The target is acyl carrier protein from Paenibacillus.

Target sequence: MDPSQQIRELIIEVTKLEQDTPFSPDLPLSELGLHSMRVVELIVKLETAFDIEISDDVTVEDFQTLQHIISLVEGILNE

Starting antibody Fv, numbered sequentially along each chain: VH: QVQLVQSGAEVKKPGASVKVSCKASGYGFDFQLIGWFRQAPGQGLEWIGDISLSNGVTNYNEIFKGKATMTADTSTNTAYMELSSLRSEDTAVYYCSRTRLLREYAYWGQGTLVTVSS VL: DIQMTQRPDSLSASVGDRVTMSCKSSQSLYSDNLEINFLTWYQQKPGQPPKLLIYWASKRRSGVPDRFSGSGSGTDFTFTISSLQPEDIATYYCQNAYTVHTTFGQGTKVEIK

Computed backbone of the complex, before any changes:
Amino acid sequence: MDPSQQIRELIIEVTKLEQDTPFSPDLPLSELGLHSMRVVELIVKLETAFDIEISDDVTVEDFQTLQHIISLVEGILNE
Amino acid sequence: QVQLVQSGAEVKKPGASVKVSCKASGYGFDFQLIGWFRQAPGQGLEWIGDISLSNGVTNYNEIFKGKATMTADTSTNTAYMELSSLRSEDTAVYYCSRTRLLREYAYWGQGTLVTVSS
Amino acid sequence: DIQMTQRPDSLSASVGDRVTMSCKSSQSLYSDNLEINFLTWYQQKPGQPPKLLIYWASKRRSGVPDRFSGSGSGTDFTFTISSLQPEDIATYYCQNAYTVHTTFGQGTKVEIK
């Protein structure tokens, strides 16, 4: 599965949106209700799904949009 | 590079207080905690409590309630732990540690030896 | 509180040996919601702070050598060093990372020979 599609599905799952809810890759995810413990849950699911470890250099800005998260995950996978 | 730097060793008499500092660098997420741990000579690790640097919320091990007081200064990214009414059995190395994500304590200060001698 | 019991208290092994130790919790550390066992393993060398090696029972922290591994689920967990090296002399601790009141096992001390 394409990483960007998989990441999108995880965001939908964590924010409890209906399956296939459309949103721009540039939409601030806070507008979908991604904050606080949902961010923690998303990080756990990303690390599990991609078998990665998201480092402490990562900031809240890296989780602002779908595009930021795609770039973060793809960056780690290409290491 | 995440680093936690603790204040230096202390020698105290019974009944005194001590305040240990823990300066953190590279802080990234609001949900990360600073935990405080005690390790008496030759003993294992004991959790004292934790504090959120974002909102100051604390959780204490019941054994340390009234003994330890944790505070934080977000402007200097520094956590503090004060121990009161020191006794000789409080002689230990005290560690601060920062969580990675949940309660996985991935980053540790160098430790602060507190010696309480009569 | 969740009590953590490690076995053995100490062991002595030769360089290159496979080393195994256990950790048992008094209650399950498994989260149905996240599908994770919240069990962490630490290494502590004399005069140093603990170093996190394994989290979620089996995930190796970035930078930790492949010879270190963890397994298990629920209440029963195992930590393995596949080929003991001289620098692995340390005490190893398991931690309940599931509950607010985190607790540690008493440690397993590993010595060479």

All structures and binding effects described here come from computation, not experiment.

## Round 1: heavy-chain L101A/L102F

In CDR-H3, heavy-chain L101 rests against target V40, I43 and V44, and L102 against V40. With L101A/L102F, the design is predicted to bind far worse, and the starting sequence remains the baseline. The variant cannot be placed reliably on the target. Alanine may underfill this hydrophobic helical patch, or phenylalanine may crowd it.

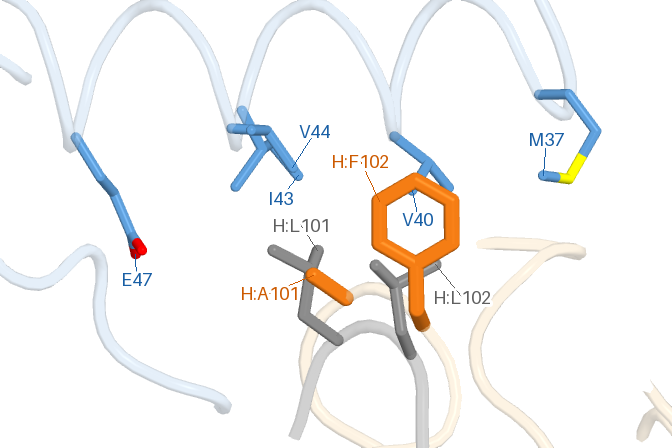
Heavy-chain L101A/L102F, with old side chains in gray, new ones in orange, and target M37, V40, I43, V44 and E47 in blue. The close-ups each come from a single predicted structure, whose polar contacts are dashed; the text counts only contacts that most of the models share.

## Round 2: light-chain E35K

Light-chain E35K reverses a CDR-L1 charge that has no persistent partner on the target. The mutation is predicted to be harmless but offers no gain, and is not kept. Lysine also stays clear of the target, which probably explains the indifference.

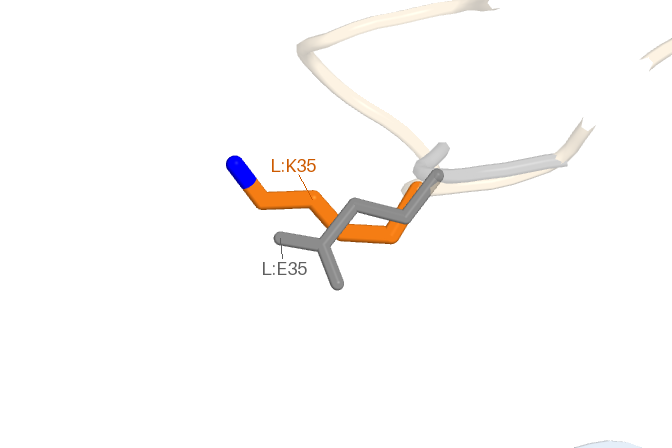
Light-chain E35K, with no target residue near enough to draw.

## Round 3: light-chain F38L

Light-chain F38L shrinks another CDR-L1 residue lacking lasting target contact. The modelled interface improves, and this becomes the baseline. Leucine does not engage the target either, but heavy-chain L102 reaches target V44 and light-chain N33 gains a backbone hydrogen bond with target K45, while heavy-chain F29 leaves target F63. The benefit appears indirect, perhaps through loop repositioning.

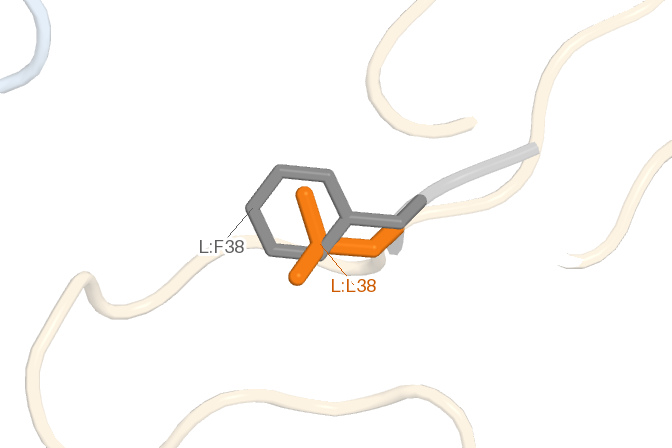
Light-chain F38L, with no target residue within drawing range.

## Round 4: light-chain I36P/Y55L

Light-chain I36, in CDR-L1, grazes target V44 and T48, while framework Y55 lies against target E53 and hydrogen-bonds to it. I36P/Y55L is expected to reduce affinity sharply and is discarded. Proline contacts V44, but leucine loses E53, and gains elsewhere, including a light-chain R61 salt bridge to E53, do not compensate. The missing tyrosine or a proline-constrained loop could be responsible.

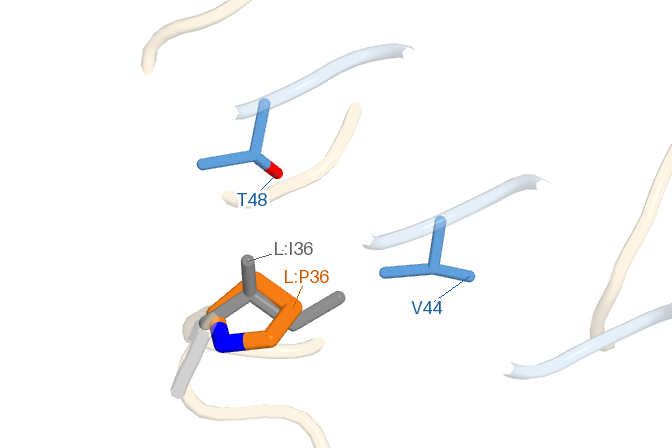
Light-chain I36P beside target V44 and T48.

## Round 5: heavy-chain E104A/light-chain H101Y

Heavy-chain E104A and light-chain H101Y alter CDR-H3 and CDR-L3 residues that do not consistently touch the target. The pair is predicted to bind better and joins the baseline. Neither replacement makes direct contact. However, heavy-chain F29 regains target F63, heavy-chain F31 reaches target I43, and light-chain R61 pairs with target E53, while heavy-chain L101 loses target V40. Removing a negative charge may suit this acidic site, but neither mutation is tested alone.

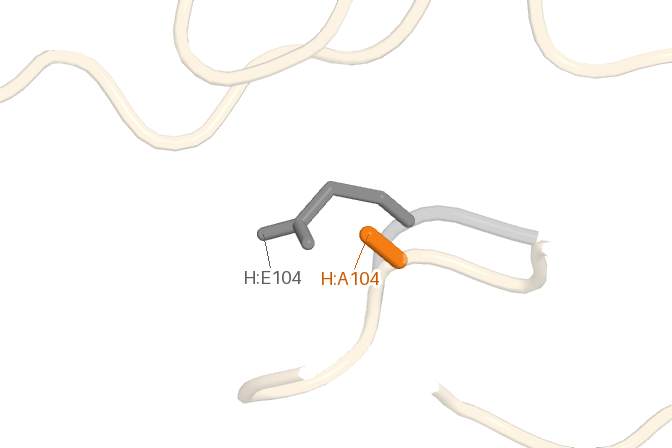
Heavy-chain E104A, with no target residue close enough to show.

## Round 6: heavy-chain R100K

Heavy-chain R100, in CDR-H3, forms a salt bridge with target E47 and a hydrogen bond to the target I54 backbone. R100K is far inferior by the score, so arginine stays. Lysine keeps both interactions, but light-chain N33 loses its bond to target K45, and light-chain Y55 and R61 lose theirs to target E53. Arginine's broad guanidinium group may support a geometry that charge alone cannot.

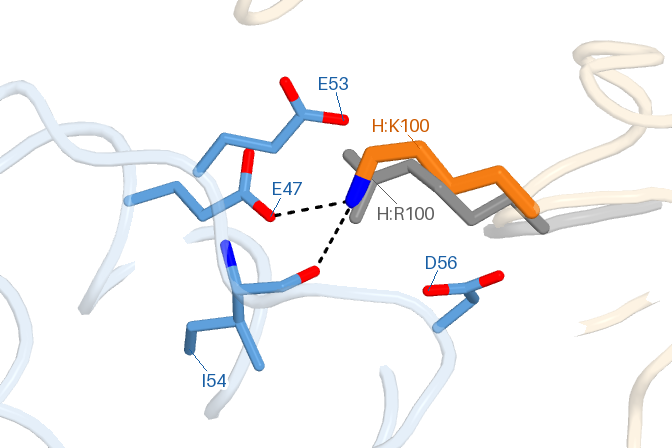
Heavy-chain R100K among target E47, E53, I54 and D56.

## Round 7: heavy-chain L102G

Heavy-chain L102G removes a side chain covering target V40 and V44. The modelled interface deteriorates markedly, and the mutation is dropped. Glycine reaches neither valine, suggesting a cost in hydrophobic burial, possibly compounded by a more flexible loop.

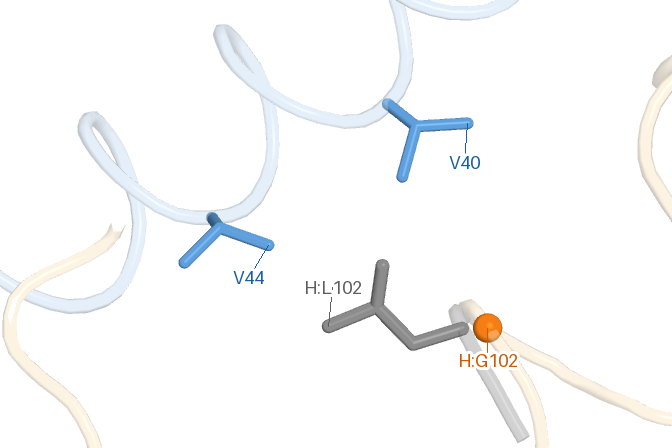
Heavy-chain L102G opposite target V40 and V44.

## Round 8: heavy-chain Y107K

Heavy-chain Y107, in CDR-H3, leans on target D56 and hydrogen-bonds to it. Y107K leaves predicted binding about the same, and the baseline stands. Lysine forms a salt bridge with D56, apparently trading one polar interaction for another of similar worth.

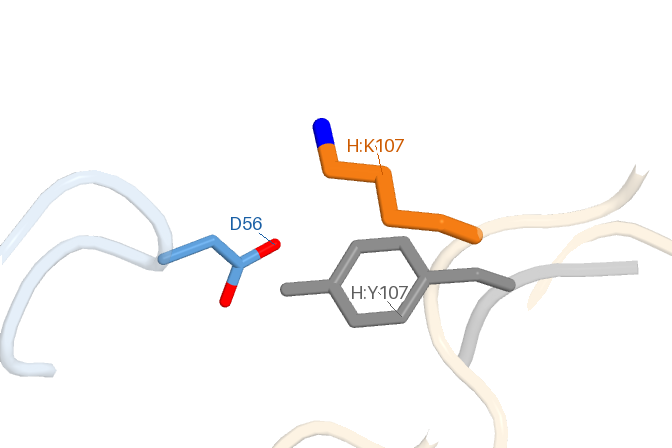
Heavy-chain Y107K next to target D56.

## Round 9: heavy-chain Y27D/light-chain Y55L

Heavy-chain Y27, in CDR-H1, has no regular target partner, whereas light-chain Y55 hydrogen-bonds to target E53. Y27D/Y55L is predicted to be harmful and is not adopted. Aspartate only brushes target D56, leucine again loses E53, and light-chain W56 separates from target V44 and E47. Weakened light-chain contacts are a plausible cause, although adding an acid near D56 may contribute.

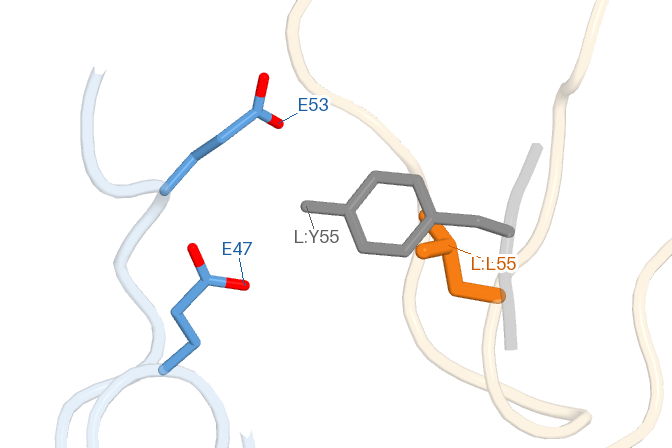
Light-chain Y55L with target E47 and E53.

## Round 10: heavy-chain Y107R

Heavy-chain Y107R replaces the tyrosine hydrogen-bonded to target D56. Expected affinity is essentially unchanged, and tyrosine is retained. Like lysine, arginine forms a salt bridge with D56, suggesting that several long hydrogen-bond donors serve comparably here.

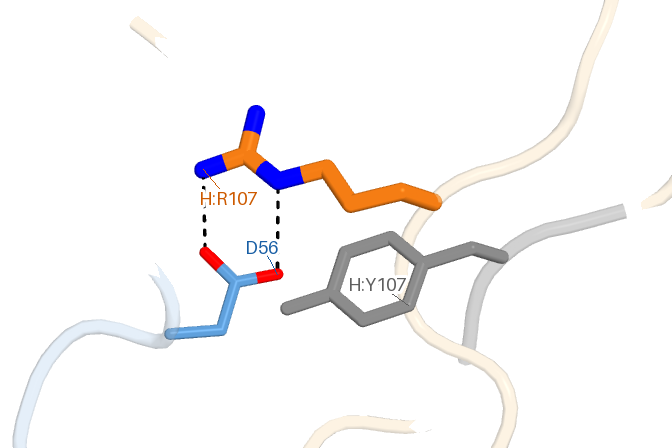
Heavy-chain Y107R beside target D56.

## Round 11: light-chain L34G/K59L

Light-chain L34, in CDR-L1, sits against target E41 and V44. Light-chain K59, in CDR-L2, forms a salt bridge with target D51 and hydrogen-bonds to the target I52 backbone. L34G/K59L is predicted to bind much worse and is rejected. No dependable binding arrangement emerges. Glycine removes a packing surface and leucine cannot replace lysine's polar bonds, so either could be at fault.

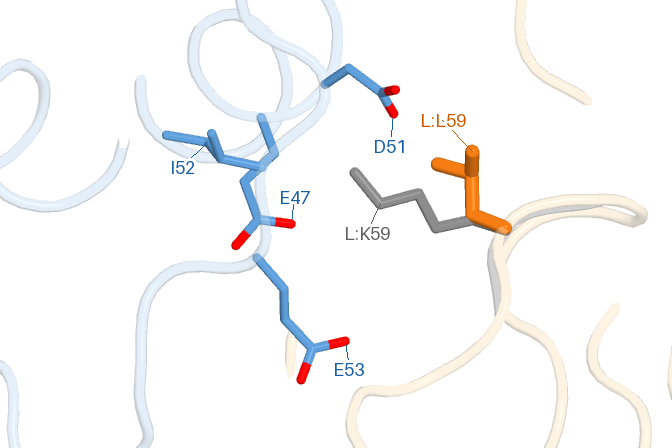
Light-chain K59L, with the variant overlaid on the earlier design's pose, near target E47, D51, I52 and E53.

## Round 12: heavy-chain R100Y

Heavy-chain R100Y puts an aromatic ring in place of the arginine linking target E47 and I54. A large loss of affinity is expected, and the baseline is unchanged. Tyrosine hydrogen-bonds to both partners but cannot form the salt bridge, and heavy-chain F31 and L102 lose target I43 and V44, respectively. Together with R100K, this suggests that both charge and shape matter.

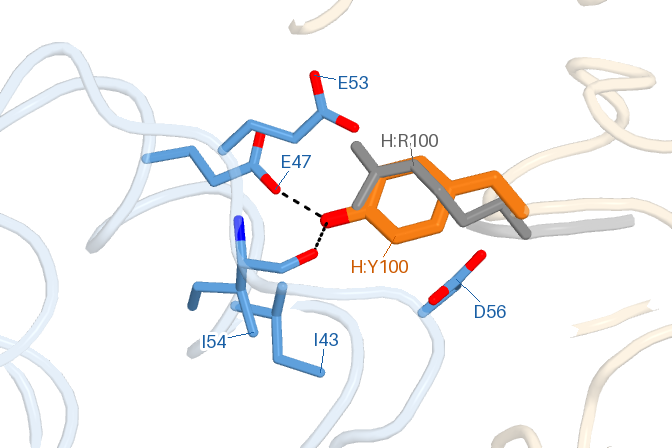
Heavy-chain R100Y amid target I43, E47, E53, I54 and D56.

## Round 13: heavy-chain N55D/L102I

Heavy-chain N55, in CDR-H2, makes no sustained contact, while heavy-chain L102 spans target V40 and V44. By the score, N55D/L102I is inferior, and it is set aside. Aspartate finds no partner, and isoleucine retains only V40. Branching closer to the backbone may fit this patch less well, though the added negative charge cannot be excluded as a cause.

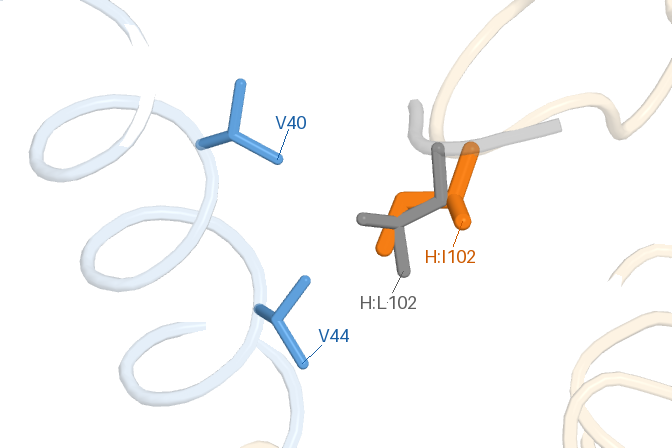
Heavy-chain L102I facing target V40 and V44.

## Round 14: heavy-chain Y27F

Heavy-chain Y27F removes the hydroxyl from a residue with no stable hold on the target. The mutation is predicted to be neutral and is not carried forward. Phenylalanine merely skims target D56, so the hydroxyl seems dispensable.

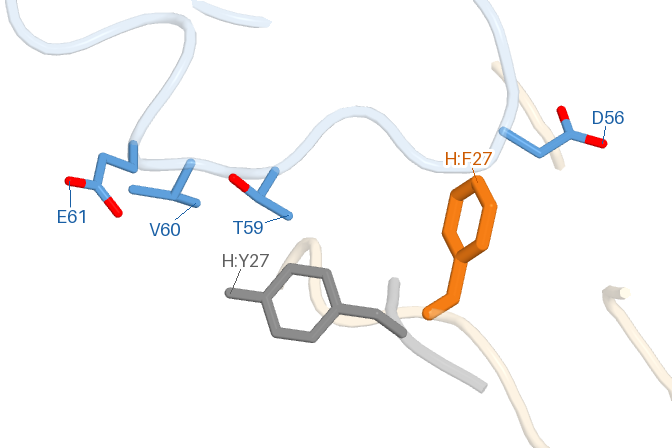
Heavy-chain Y27F near target D56, T59, V60 and E61.

## Round 15: heavy-chain F29G/D30F

In CDR-H1, heavy-chain F29 nestles against target V58, T59, V60 and F63, while heavy-chain D30 is unengaged. F29G/D30F moves the ring one position along. The modelled interface deteriorates, so the baseline holds. The new F30 takes over those contacts and adds target V39 and I43, and G29 forms a backbone-to-backbone hydrogen bond with target D56. These contacts do not explain the decline; loop strain or flexibility might.

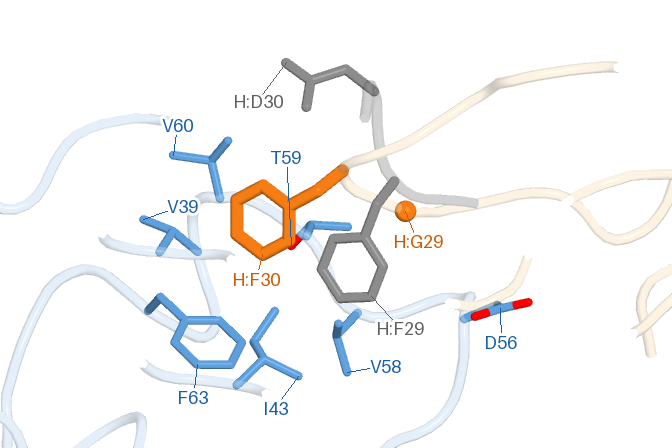
Heavy-chain F29G/D30F, with the old binder overlaid on the new pose, beside target V39, I43, D56, V58, T59, V60 and F63.

## Round 16: light-chain Y55F/R61P

Light-chain Y55 hydrogen-bonds to target E53, and light-chain R61, in CDR-L2, forms salt bridges with target E53 and D56. Y55F/R61P is predicted to bind worse and is not retained. Phenylalanine only grazes target E47, and proline scarcely reaches E53. Losing the polar bonds probably matters, but the two mutations' effects cannot be separated.

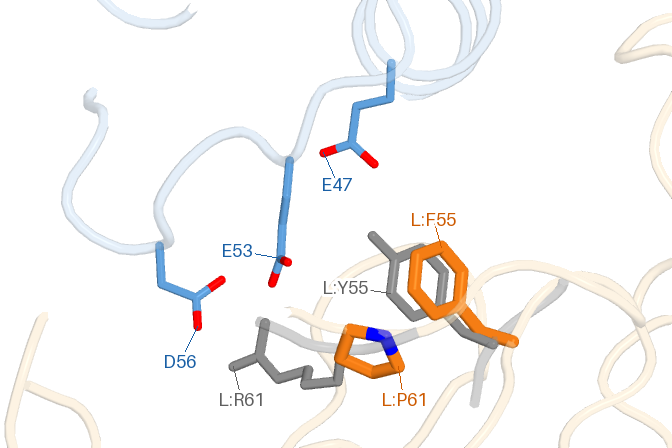
Light-chain Y55F/R61P with target E47, E53 and D56.

## Final design and target preferences

The best design is that of round 5, combining heavy-chain E104A with light-chain F38L/H101Y. It is predicted to bind far better than the start, with moderate confidence in its modelled interface.

Final sequence: VH: QVQLVQSGAEVKKPGASVKVSCKASGYGFDFQLIGWFRQAPGQGLEWIGDISLSNGVTNYNEIFKGKATMTADTSTNTAYMELSSLRSEDTAVYYCSRTRLLRAYAYWGQGTLVTVSS VL: DIQMTQRPDSLSASVGDRVTMSCKSSQSLYSDNLEINLLTWYQQKPGQPPKLLIYWASKRRSGVPDRFSGSGSGTDFTFTISSLQPEDIATYYCQNAYTVYTTFGQGTKVEIK

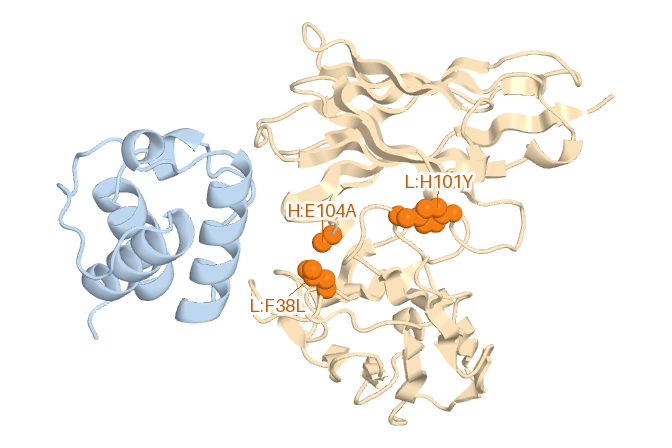
The final complex, with the target in pale blue, the binder in pale orange, and side chains that differ from the start as orange spheres.

The predictions favor hydrophobic coverage of two target patches. Heavy-chain F31, L101 and L102, with light-chain L34 and W56, cover the helical face bearing V40, I43 and V44. An aromatic ring at heavy-chain position 29 meets target V58, T59, V60 and F63.

For the target's acidic residues, they favor cations and hydrogen-bond donors. The clearest preference is arginine at heavy-chain position 100, facing E47. Light-chain K59 serves D51, and light-chain Y55 and R61 serve E53, although their support comes only from paired mutations. Opposite D56, heavy-chain position 107 accepts tyrosine, lysine or arginine.

The predictions disfavor replacing heavy-chain R100, stripping the side chain from heavy-chain L102, shifting the CDR-H1 ring, and combinations that remove the light chain's polar bonds. The predicted gains come from preserving these contact residues while changing loop positions that do not themselves engage the target.